The starting design was an antibody Fv directed at a DUF5659 domain-containing protein from Desulfosarcina alkanivorans. All structures and binding effects described here were computed, not measured.

Target: MSVQSQRLETTDIYKSAVFLCNGGRLAGVRFKERKRGIVSFLIEGDGILQVDLDYRNGSAQVNALQLRHTLNHLRDVLFTRLREQGERKHGNRTGGHRSGQAY

Starting design: VH: QVQLLESGGKLVKPGGSLRLSCAASGFSLSSSSMIWIRQAPGKGLEWISYISKSGDYIIYADSLMGRFTISRDNAKNSLYLQMNSLRTEDTAVYYCARGHVGKDKETGRLKYDVHWGQGTLVTVSS VL: DIVMTQSPLSLPVTPGEPASISCRSSQSLLFQLGMQLLEWYLQKPGQSPQLLIYLASIRASGVPDRFSGSGSGTDFTLKISRVEAEDAGVYYCMQSYDRPHTFGGGTKVEIK

Here is the predicted structure of the unmutated complex.
């Protein structure tokens, strides 16, 4: 019987990096409070709930160089997503951003 | 080589309409978000409109007051700016620009470039 | 909209001497992971603008290392360690934190 991939959404970028170092994969990025720089990361993978527990308990382990590279990767992903903000919302031309004009 | 070429700028009277085109070459327009930026004579740069690579997300500067519409035709590899109800303060050189996120070959890290067209002059005068 | 303020408005410089341009934003441009969402552009006489610096401090491709960007939060600086004749033009900062992106008023660098 196959085990379904676990999913977790978090705003803790260091936790996200730990998940990615431990076999998780980044499924998405959501700008929750864009103007305040608040972003959530959607992580998928087998065993990520156990990694979450280990992280909260202070027992999670990562390779230090791998963690550094993972944080750099997350920075690059965020920069890229900032250029494409709103691509997944399917909003109209005035889709909730304050640049719209009165009609 | 990436190139952007604006066209359609000319003299129009206040209240008139004009459509600007931006022809892209050296890249697929469908892979990039695009921007219109203008510069009034002797003045600074003003970001005026953005369209996402999917076309689903569009932003206009409030100064346009709903008078302009950005669009893209990926089959023609072209970006457009429809300008209506033109005013004398819309007199400017209009640029299209492309932000491109790539990778540094040696480090694999993010590299960012912005490509600008040469601009097309719109003059709104009685 | 985020207001960007540049100083000075005009900067006459002798070739070979340093130049420094200031840019201030009406709100912090700091994003996650230390990203400062600030860009610098140069518009040479008769030309389109060109990107010099992004993320406040990273030089774009082909930009000489005499150009450097620094700063954080609301205060940013572009420095040219040794100005050359080809550096003449108008320099703009631009915030990319929120749309619409907004430019500073420009700093005209003139070679004396």
């Amino acid at each position: 019987m196959s085990v379904q991939s676990q999913r977790l959404e978090t705003t803790d970028i260091y936790k996200s990096a730990v998940f990615l170092c431990n076999g998780g994969r980044l499924a998405g990025v959501r700008f929750k409070e864009r103007k305040r720089g608040i972003v959530s990361f959607l992580i998928e993978g087998d065993g990520i709930l156990q990694v979450d527990l280990d992280y909260r308990n202070g027992s999670a382990q990562v390779n230090a160089l791998q963690l550094r590279h993972t944080l750099n990767h997350l920075r690059d992903v965020l920069f890229t997503r900032l250029r494409e903000q709103g691509e997944r919302k399917h909003g109209n031309r005035t889709g909730g951003h304050r640049s719209g004009q009165a009609y | 080589q990436v190139q952007l070429l604006e066209s359609g700028g000319k003299l129009v009277k206040p209240g008139g309409s004009l459509r600007l085109s931006c022809a892209a070459s050296g890249f697929s327009l469908s892979s990039s978000s695009m921007i219109w930026i203008r510069q009034a004579p002797g003045k600074g740069l003003e970001w005026i409109s953005y369209i996402s690579k999917s076309g689903d997300y569009i932003i206009y500067a409030d100064s346009l007051m709903g008078r302009f519409t950005i669009s893209r035709d990926n089959a023609k590899n072209s970006l457009y700016l429809q300008m209506n109800s033109l005013r004398t303060e819309d007199t400017a050189v209009y640029y299209c620009a492309r932000g491109h996120v790539g990778k540094d070959k040696e480090t694999g890290r993010l590299k960012y470039d912005v490509h600008w067209g040469q601009g097309t002059l719109v003059t709104v005068s009685s | 909209d985020i207001v960007m303020t540049q100083s000075p408005l005009s900067l006459p410089v002798t070739p070979g001497e340093p130049a420094s341009i200031s840019c201030r934003s009406s709100q912090s441009l700091l994003f996650q992971l230390g990203m400062q969402l600030l860009e610098w552009y140069l518009q040479k006489p008769g030309q389109s603008p060109q990107l010099l610096i992004y993320l406040a401090s990273i030089r774009a491709s082909g930009v000489p290392d005499r150009f450097s960007g620094s700063g954080s939060g609301t205060d940013f600086t572009l420095k040219i360690s040794r100005v050359e004749a080809e550096d003449a033009g108008v320099y703009y900062c631009m915030q990319s934190y929120d749309r619409p992106h907004t430019f500073g008023g420009g700093t005209k660098v003139e070679i004396k």

Numbering runs sequentially along each chain, and binder residues are labeled VH or VL. The Fv sat on a target helix bearing L78, F79, L82 and R83. VL CDR-L1 covered its hydrophobic side and the neighboring strands, VH CDR-H3 leaned on F79, and VL E39 formed a salt bridge with R83. At the edges, VL CDR-L3 met target R34 and K35, while VH CDR-H2 reached the loop at Q85 and G86.

## Candidate 1: VL Q32P + R99Y

Modeling suggested that, with VL Q32P + R99Y, the binder gained affinity for the target. In CDR-L1, VL P32 traded glutamine's hydrogen bond to the target G37 backbone for packing against G37 and V39. In CDR-L3, VL Y99 gave up arginine's hydrogen bonds to the target L82 and R83 backbone and only grazed L82. The pose shifted, bringing VL L33 onto target L78. Proline may have stiffened its loop, but neither substitution was tested alone. Both were carried forward.

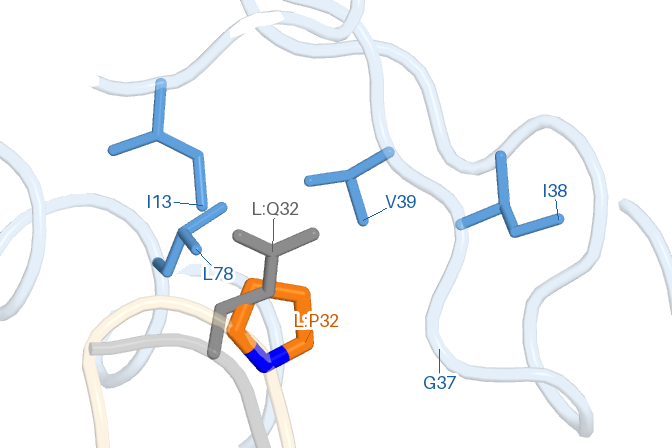
VL Q32P near target G37, V39 and L78, with the old side chain gray, the new one orange and target residues blue. The close-ups each come from a single predicted structure, whose polar contacts are dashed; the text follows the consensus of the predictions, so the two can differ.

## Candidate 2: VL L33F

The complex bearing VL L33F was predicted to be tighter than that of the best design so far. This CDR-L1 leucine had occupied a pocket lined by target I13, L71, L74, R75 and L78. Phenylalanine lost L71 but reached F41, and neighboring VL P32 picked up target L78. The larger ring probably filled this mostly hydrophobic pocket more completely, and it was kept.

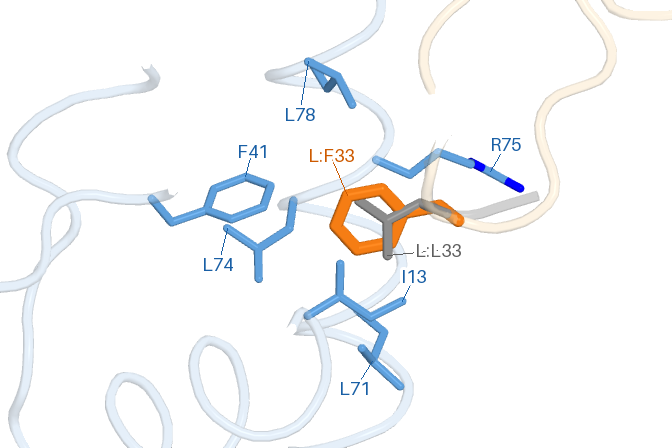
VL L33F among target I13, F41, L74 and L78.

## Candidate 3: VH Y57R + VL Y97F

For VH Y57R + VL Y97F, the predicted binding verdict was strongly unfavorable. VH Y57 in CDR-H2 had lain against target G86, E87 and H90, hydrogen bonding to E87, whereas arginine only skimmed the area. VL F97 in CDR-L3, lacking the hydroxyl, lost hydrogen bonds to the target K35 and G37 backbone. The pose moved, and VH K53 and V101 let go of target E84. Either substitution could have been responsible, and both were dropped.

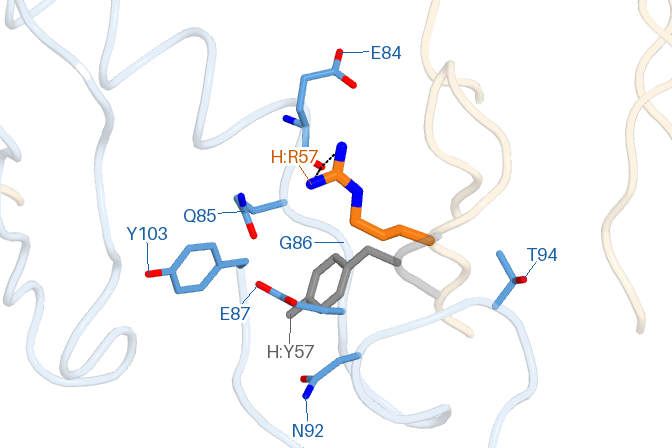
VH Y57R beside target E84, Q85, G86 and E87.

## Candidate 4: VL M35L

With VL M35L, the binder was expected to bind less readily than the best design so far. The CDR-L1 methionine had stretched across target R75, L78 and F79. Leucine reached only the last two, and VH V101 also lost target F79. A long, flexible side chain seemed to follow this helix better than a branched one, so methionine stayed.

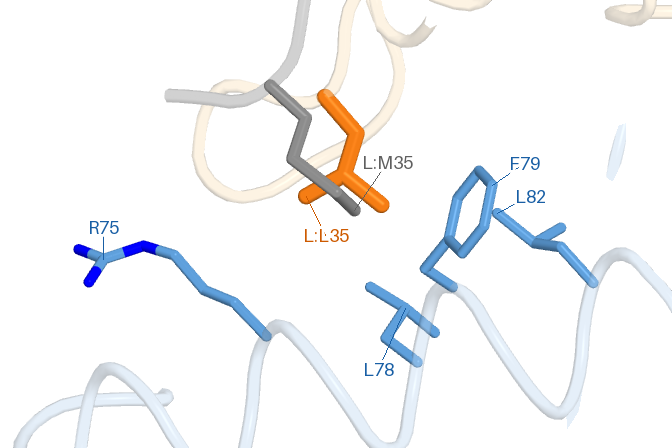
VL M35L against target R75, L78 and F79.

## Candidate 5: VH L110I + VL P32Y

Computationally, the binder carrying VH L110I + VL P32Y compared unfavorably with the best design so far. VH I110 in CDR-H3 kept leucine's contacts with target D76 and F79. VL Y32 reached further than proline, adding target I13, I38 and F41 and a hydrogen bond to the V39 backbone. However, VL Y97 lost its hold on target R34 and K35. The extra bulk may have helped one loop at another's expense, although isoleucine could also have contributed. Neither was kept.

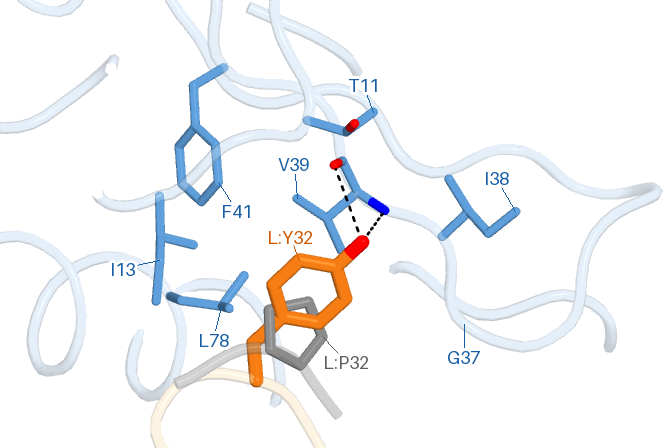
VL P32Y near target I13, I38, V39 and F41.

## Candidate 6: VL F31D + F33Y

Modeling suggested that VL F31D + F33Y cost the binder a great deal of affinity. VL F31 had covered target F31, G37, V39, L78 and L82, while aspartate found no lasting partner. VL Y33 stayed in the pocket and hydrogen bonded to the target V39 backbone, but lost L74, and the pose shifted. Putting a small charged group in place of a ring on a hydrophobic surface was the likelier problem, though it was not isolated. The pair was rejected.

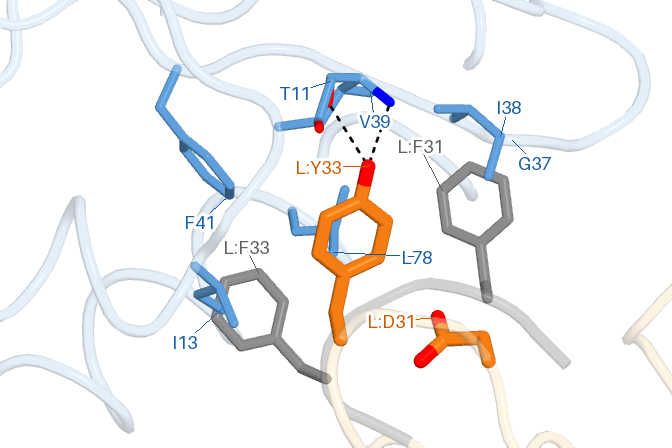
VL F31D and F33Y near target I13, V39, F41 and L78.

## Candidate 7: VH S33E

The complex with VH S33E was predicted to be much looser than that of the best design so far. The CDR-H1 serine had hydrogen bonded to the target R83 backbone. Glutamate formed a salt bridge with R83 instead, but the pose changed, VH V101 lost its packing on that arginine, and both it and VH K53 lost hydrogen bonds to target E84. The site was probably too cramped for glutamate, however well the charges matched. Serine stayed.

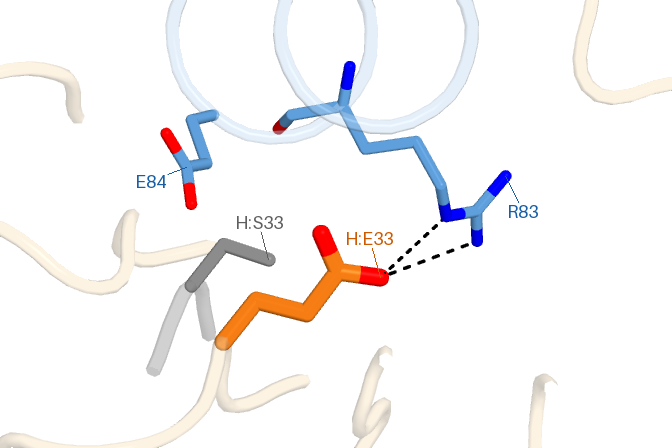
VH S33E beside target R83 and E84.

## Candidate 8: VH R109Y + Y112E

The computed verdict on VH R109Y + Y112E, both in CDR-H3, was strongly unfavorable. VH R109 had touched target N72 and formed a salt bridge with D76, despite the like charge of R75 nearby. Tyrosine made no stable contact. VH E112 gained a salt bridge with target R83 but surrendered the ring's packing on F79 and R83. The new ion pair apparently could not repay the combined losses, and neither substitution was kept.

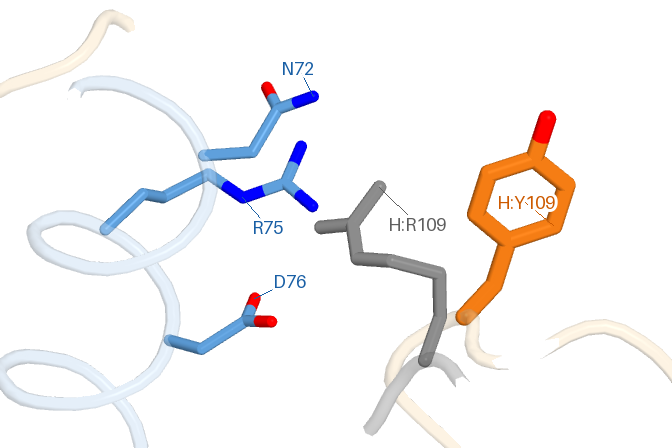
VH R109Y near target N72, R75 and D76.

## Candidate 9: VL F33E + Y97D

Carrying VL F33E + Y97D, the binder was predicted to bind far less readily. VL E33 lost target F41 and L74 and placed a carboxylate in a largely nonpolar pocket, where shedding water is costly. VL D97 exchanged the hydrogen bonds to the target K35 and G37 backbone for a salt bridge with K89, and the pose shifted. Both plausibly hurt, and both aromatic residues stayed.

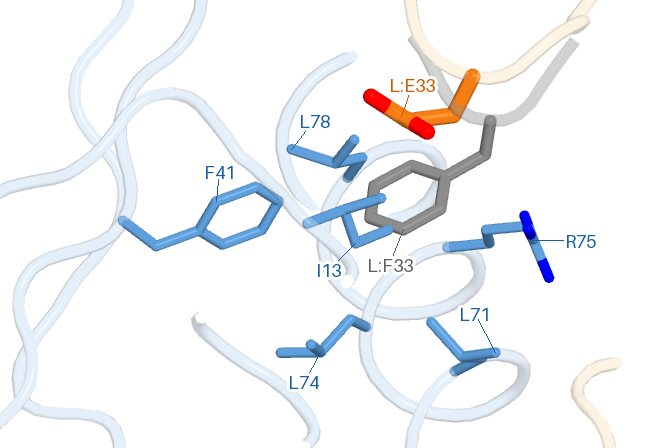
VL F33E among target I13, F41, L74, R75 and L78.

## Candidate 10: VH I58T + R109E

In the calculations, VH I58T + R109E bound far less favorably than the best design so far. VH I58 in CDR-H2 had only brushed target S99, and threonine made no persistent contact. VH E109 lost the salt bridge with target D76, which it would tend to repel, and found no other partner. The pose moved, breaking hydrogen bonds to target R83 and E84. Charge reversal was the more obvious suspect, but the effects were not separated. Both were discarded.

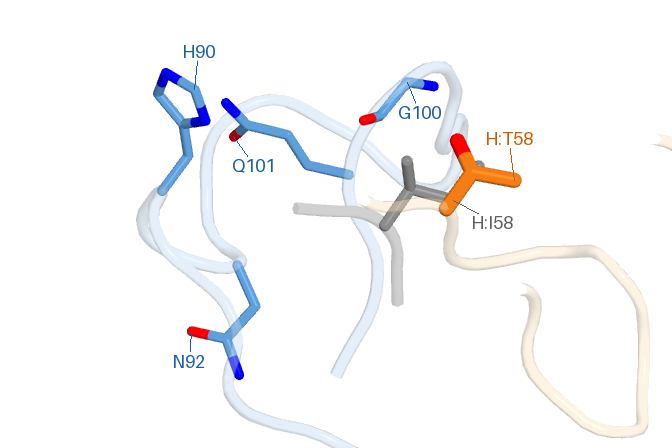
VH I58T near target H90, N92 and Q101.

## Candidate 11: VH D56N + Y57P

Modeling indicated that the binder lost affinity upon VH D56N + Y57P. VH position 56 made only glancing contacts with either residue. VH P57 kept target G86 but lost H90 and the packing and hydrogen bond at E87. Proline might also have strained CDR-H2, though the contacts could not show that. The pair was not carried forward.

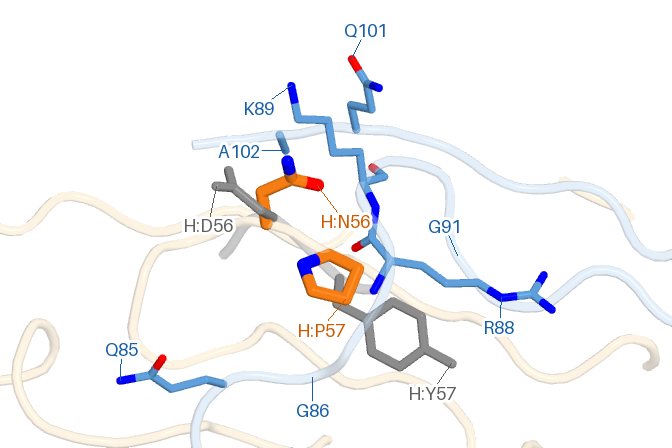
VH D56N and Y57P near target Q85, G86 and R88.

## Candidate 12: VH Y57H + VL Y99F

The modeled complex with VH Y57H + VL Y99F was likely looser than that of the best design so far. VH H57 replaced tyrosine's contacts with packing on target Q85 and R88 and a hydrogen bond to the G86 backbone. VL F99, like the tyrosine before it, hardly met the target. These contacts did not clearly explain the decline, and both substitutions were dropped.

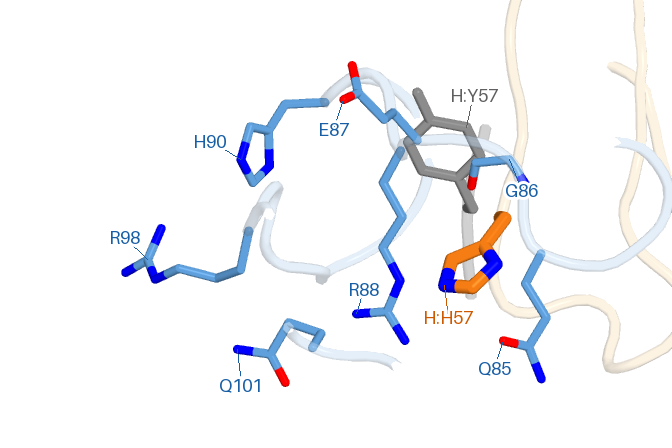
VH Y57H beside target Q85, G86, E87 and R88.

## Candidate 13: VL D98W

For VL D98W, the binding prediction was unfavorable. The CDR-L3 aspartate had rested against target K35, and tryptophan touched both K35 and R34. Despite the added contact, a negative charge probably suited this basic patch better than a bulky ring, so aspartate stayed.

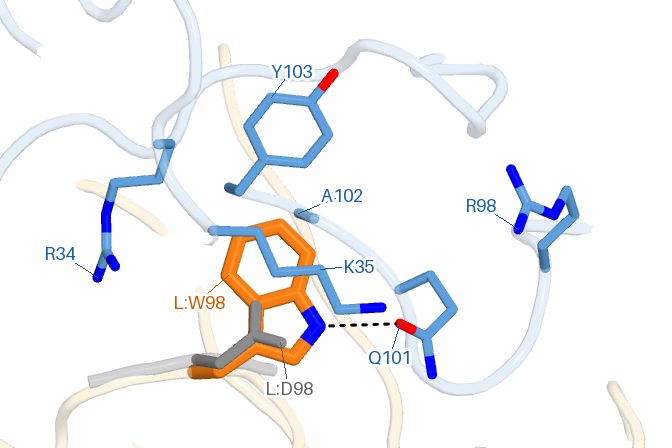
VL D98W beside target R34 and K35.

## Candidate 14: VH L110V + VL Y99H

With VH L110V + VL Y99H, the binder was expected to bind about as readily as before. The shorter VH V110 lost target F79 but stayed on D76 and added a hydrogen bond to it through its own backbone. VL H99 lost tyrosine's faint contacts with target R34 and L82. Small gains and losses may have canceled, and the best design so far was unchanged.

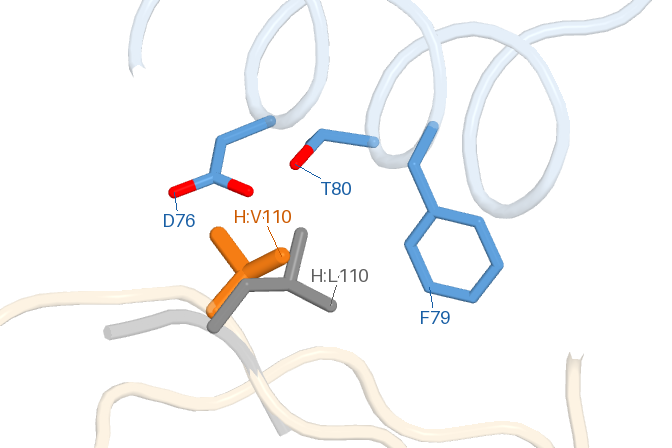
VH L110V near target D76, F79 and T80.

## Candidate 15: VH V101Y + L110A

Computationally, VH V101Y + L110A bound less favorably than the best design so far. VH V101 in CDR-H3 had nestled against target F79, T80, R83 and E84. Tyrosine kept the first two and hydrogen bonded to R83, but lost E84. VH A110 lost target F79, as valine had. The pose shifted, and VH S33 and K53 lost their hydrogen bonds to the target backbone. The ring may have been too large, or alanine too small, and neither was kept.

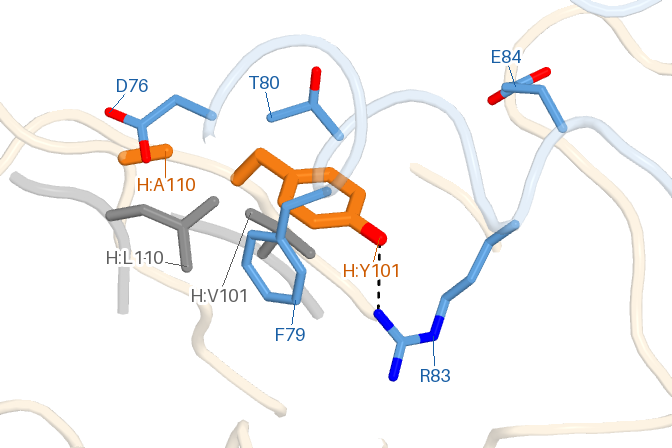
VH V101Y and L110A along target D76, F79, T80, R83 and E84.

## Candidate 16: VH Y57D

Modeling suggested that the binder retained its affinity upon VH Y57D. Aspartate kept target G86, gave up E87 and H90, and formed a salt bridge with R98. The ring was therefore apparently dispensable, at least with a new polar interaction in its place. The substitution offered no advantage alone and was not adopted here.

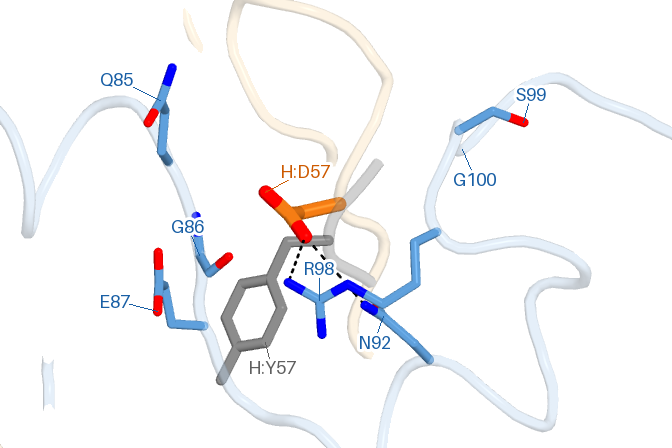
VH Y57D near target G86, E87 and R98.

## Candidate 17: VH Y57D + VL F31Y

The complex bearing VH Y57D + VL F31Y was predicted to be tighter than that of the best design so far. VL Y31 lost contact with target F31 but kept G37, V39, L78 and L82, and added a hydrogen bond to the R34 backbone. VH D57 this time hydrogen bonded to the target G86 backbone, and VH Y50 and VL Y99 gained contacts on the same loop. Since VH Y57D alone had been neutral, VL F31Y probably drove the gain, although the two may have cooperated. Both were kept.

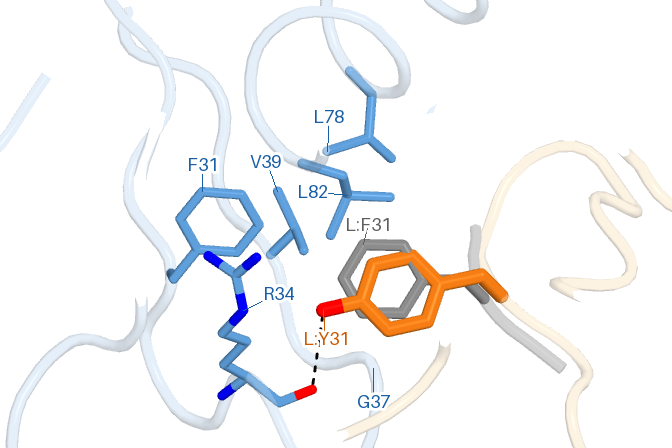
VL F31Y near target R34, G37, V39, L78 and L82.

## The overall best design

Candidate 17 was the overall best, combining VH Y57D with VL F31Y + Q32P + L33F + R99Y. It was predicted to bind far better than the starting design, with a confidently modeled interface.

Final design: VH: QVQLLESGGKLVKPGGSLRLSCAASGFSLSSSSMIWIRQAPGKGLEWISYISKSGDDIIYADSLMGRFTISRDNAKNSLYLQMNSLRTEDTAVYYCARGHVGKDKETGRLKYDVHWGQGTLVTVSS VL: DIVMTQSPLSLPVTPGEPASISCRSSQSLLYPFGMQLLEWYLQKPGQSPQLLIYLASIRASGVPDRFSGSGSGTDFTLKISRVEAEDAGVYYCMQSYDYPHTFGGGTKVEIK

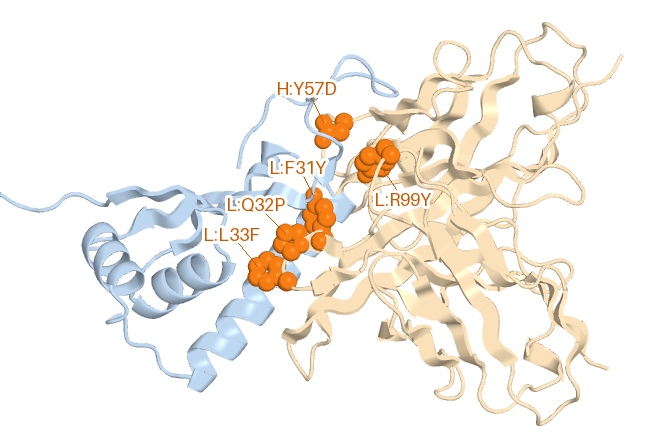
The whole final complex, with the target pale blue, the binder pale orange and side chains that differ from the start as orange spheres.

## What this target wants

The predictions favored a CDR-L1 that fitted the target's hydrophobic face closely. That meant tyrosine at VL 31 for both packing and a backbone hydrogen bond, phenylalanine at VL 33 in the pocket by target I13 and F41, and flexible methionine at VL 35. Compact proline at VL 32 accompanied a gain, though only as part of a pair.

Around target F79 and R83, they favored keeping small VH S33, nonpolar VH V101 and L110, and aromatic VH Y112, with the unvaried VL E39 supplying a salt bridge. By target K35, they favored the hydroxyl of VL Y97 and the acid of VL D98. VH 57 accepted tyrosine or aspartate. Both pairs that replaced VH R109 fared much worse, so keeping it looked prudent, even though it was not among the final design's contacts.

The predictions argued against acids at VL 31 or 33, and against further acids aimed at target R83 from VH 33 or 112. They also gave no reason to add bulk or salt bridges for their own sake, since such gains often came with lost contacts elsewhere.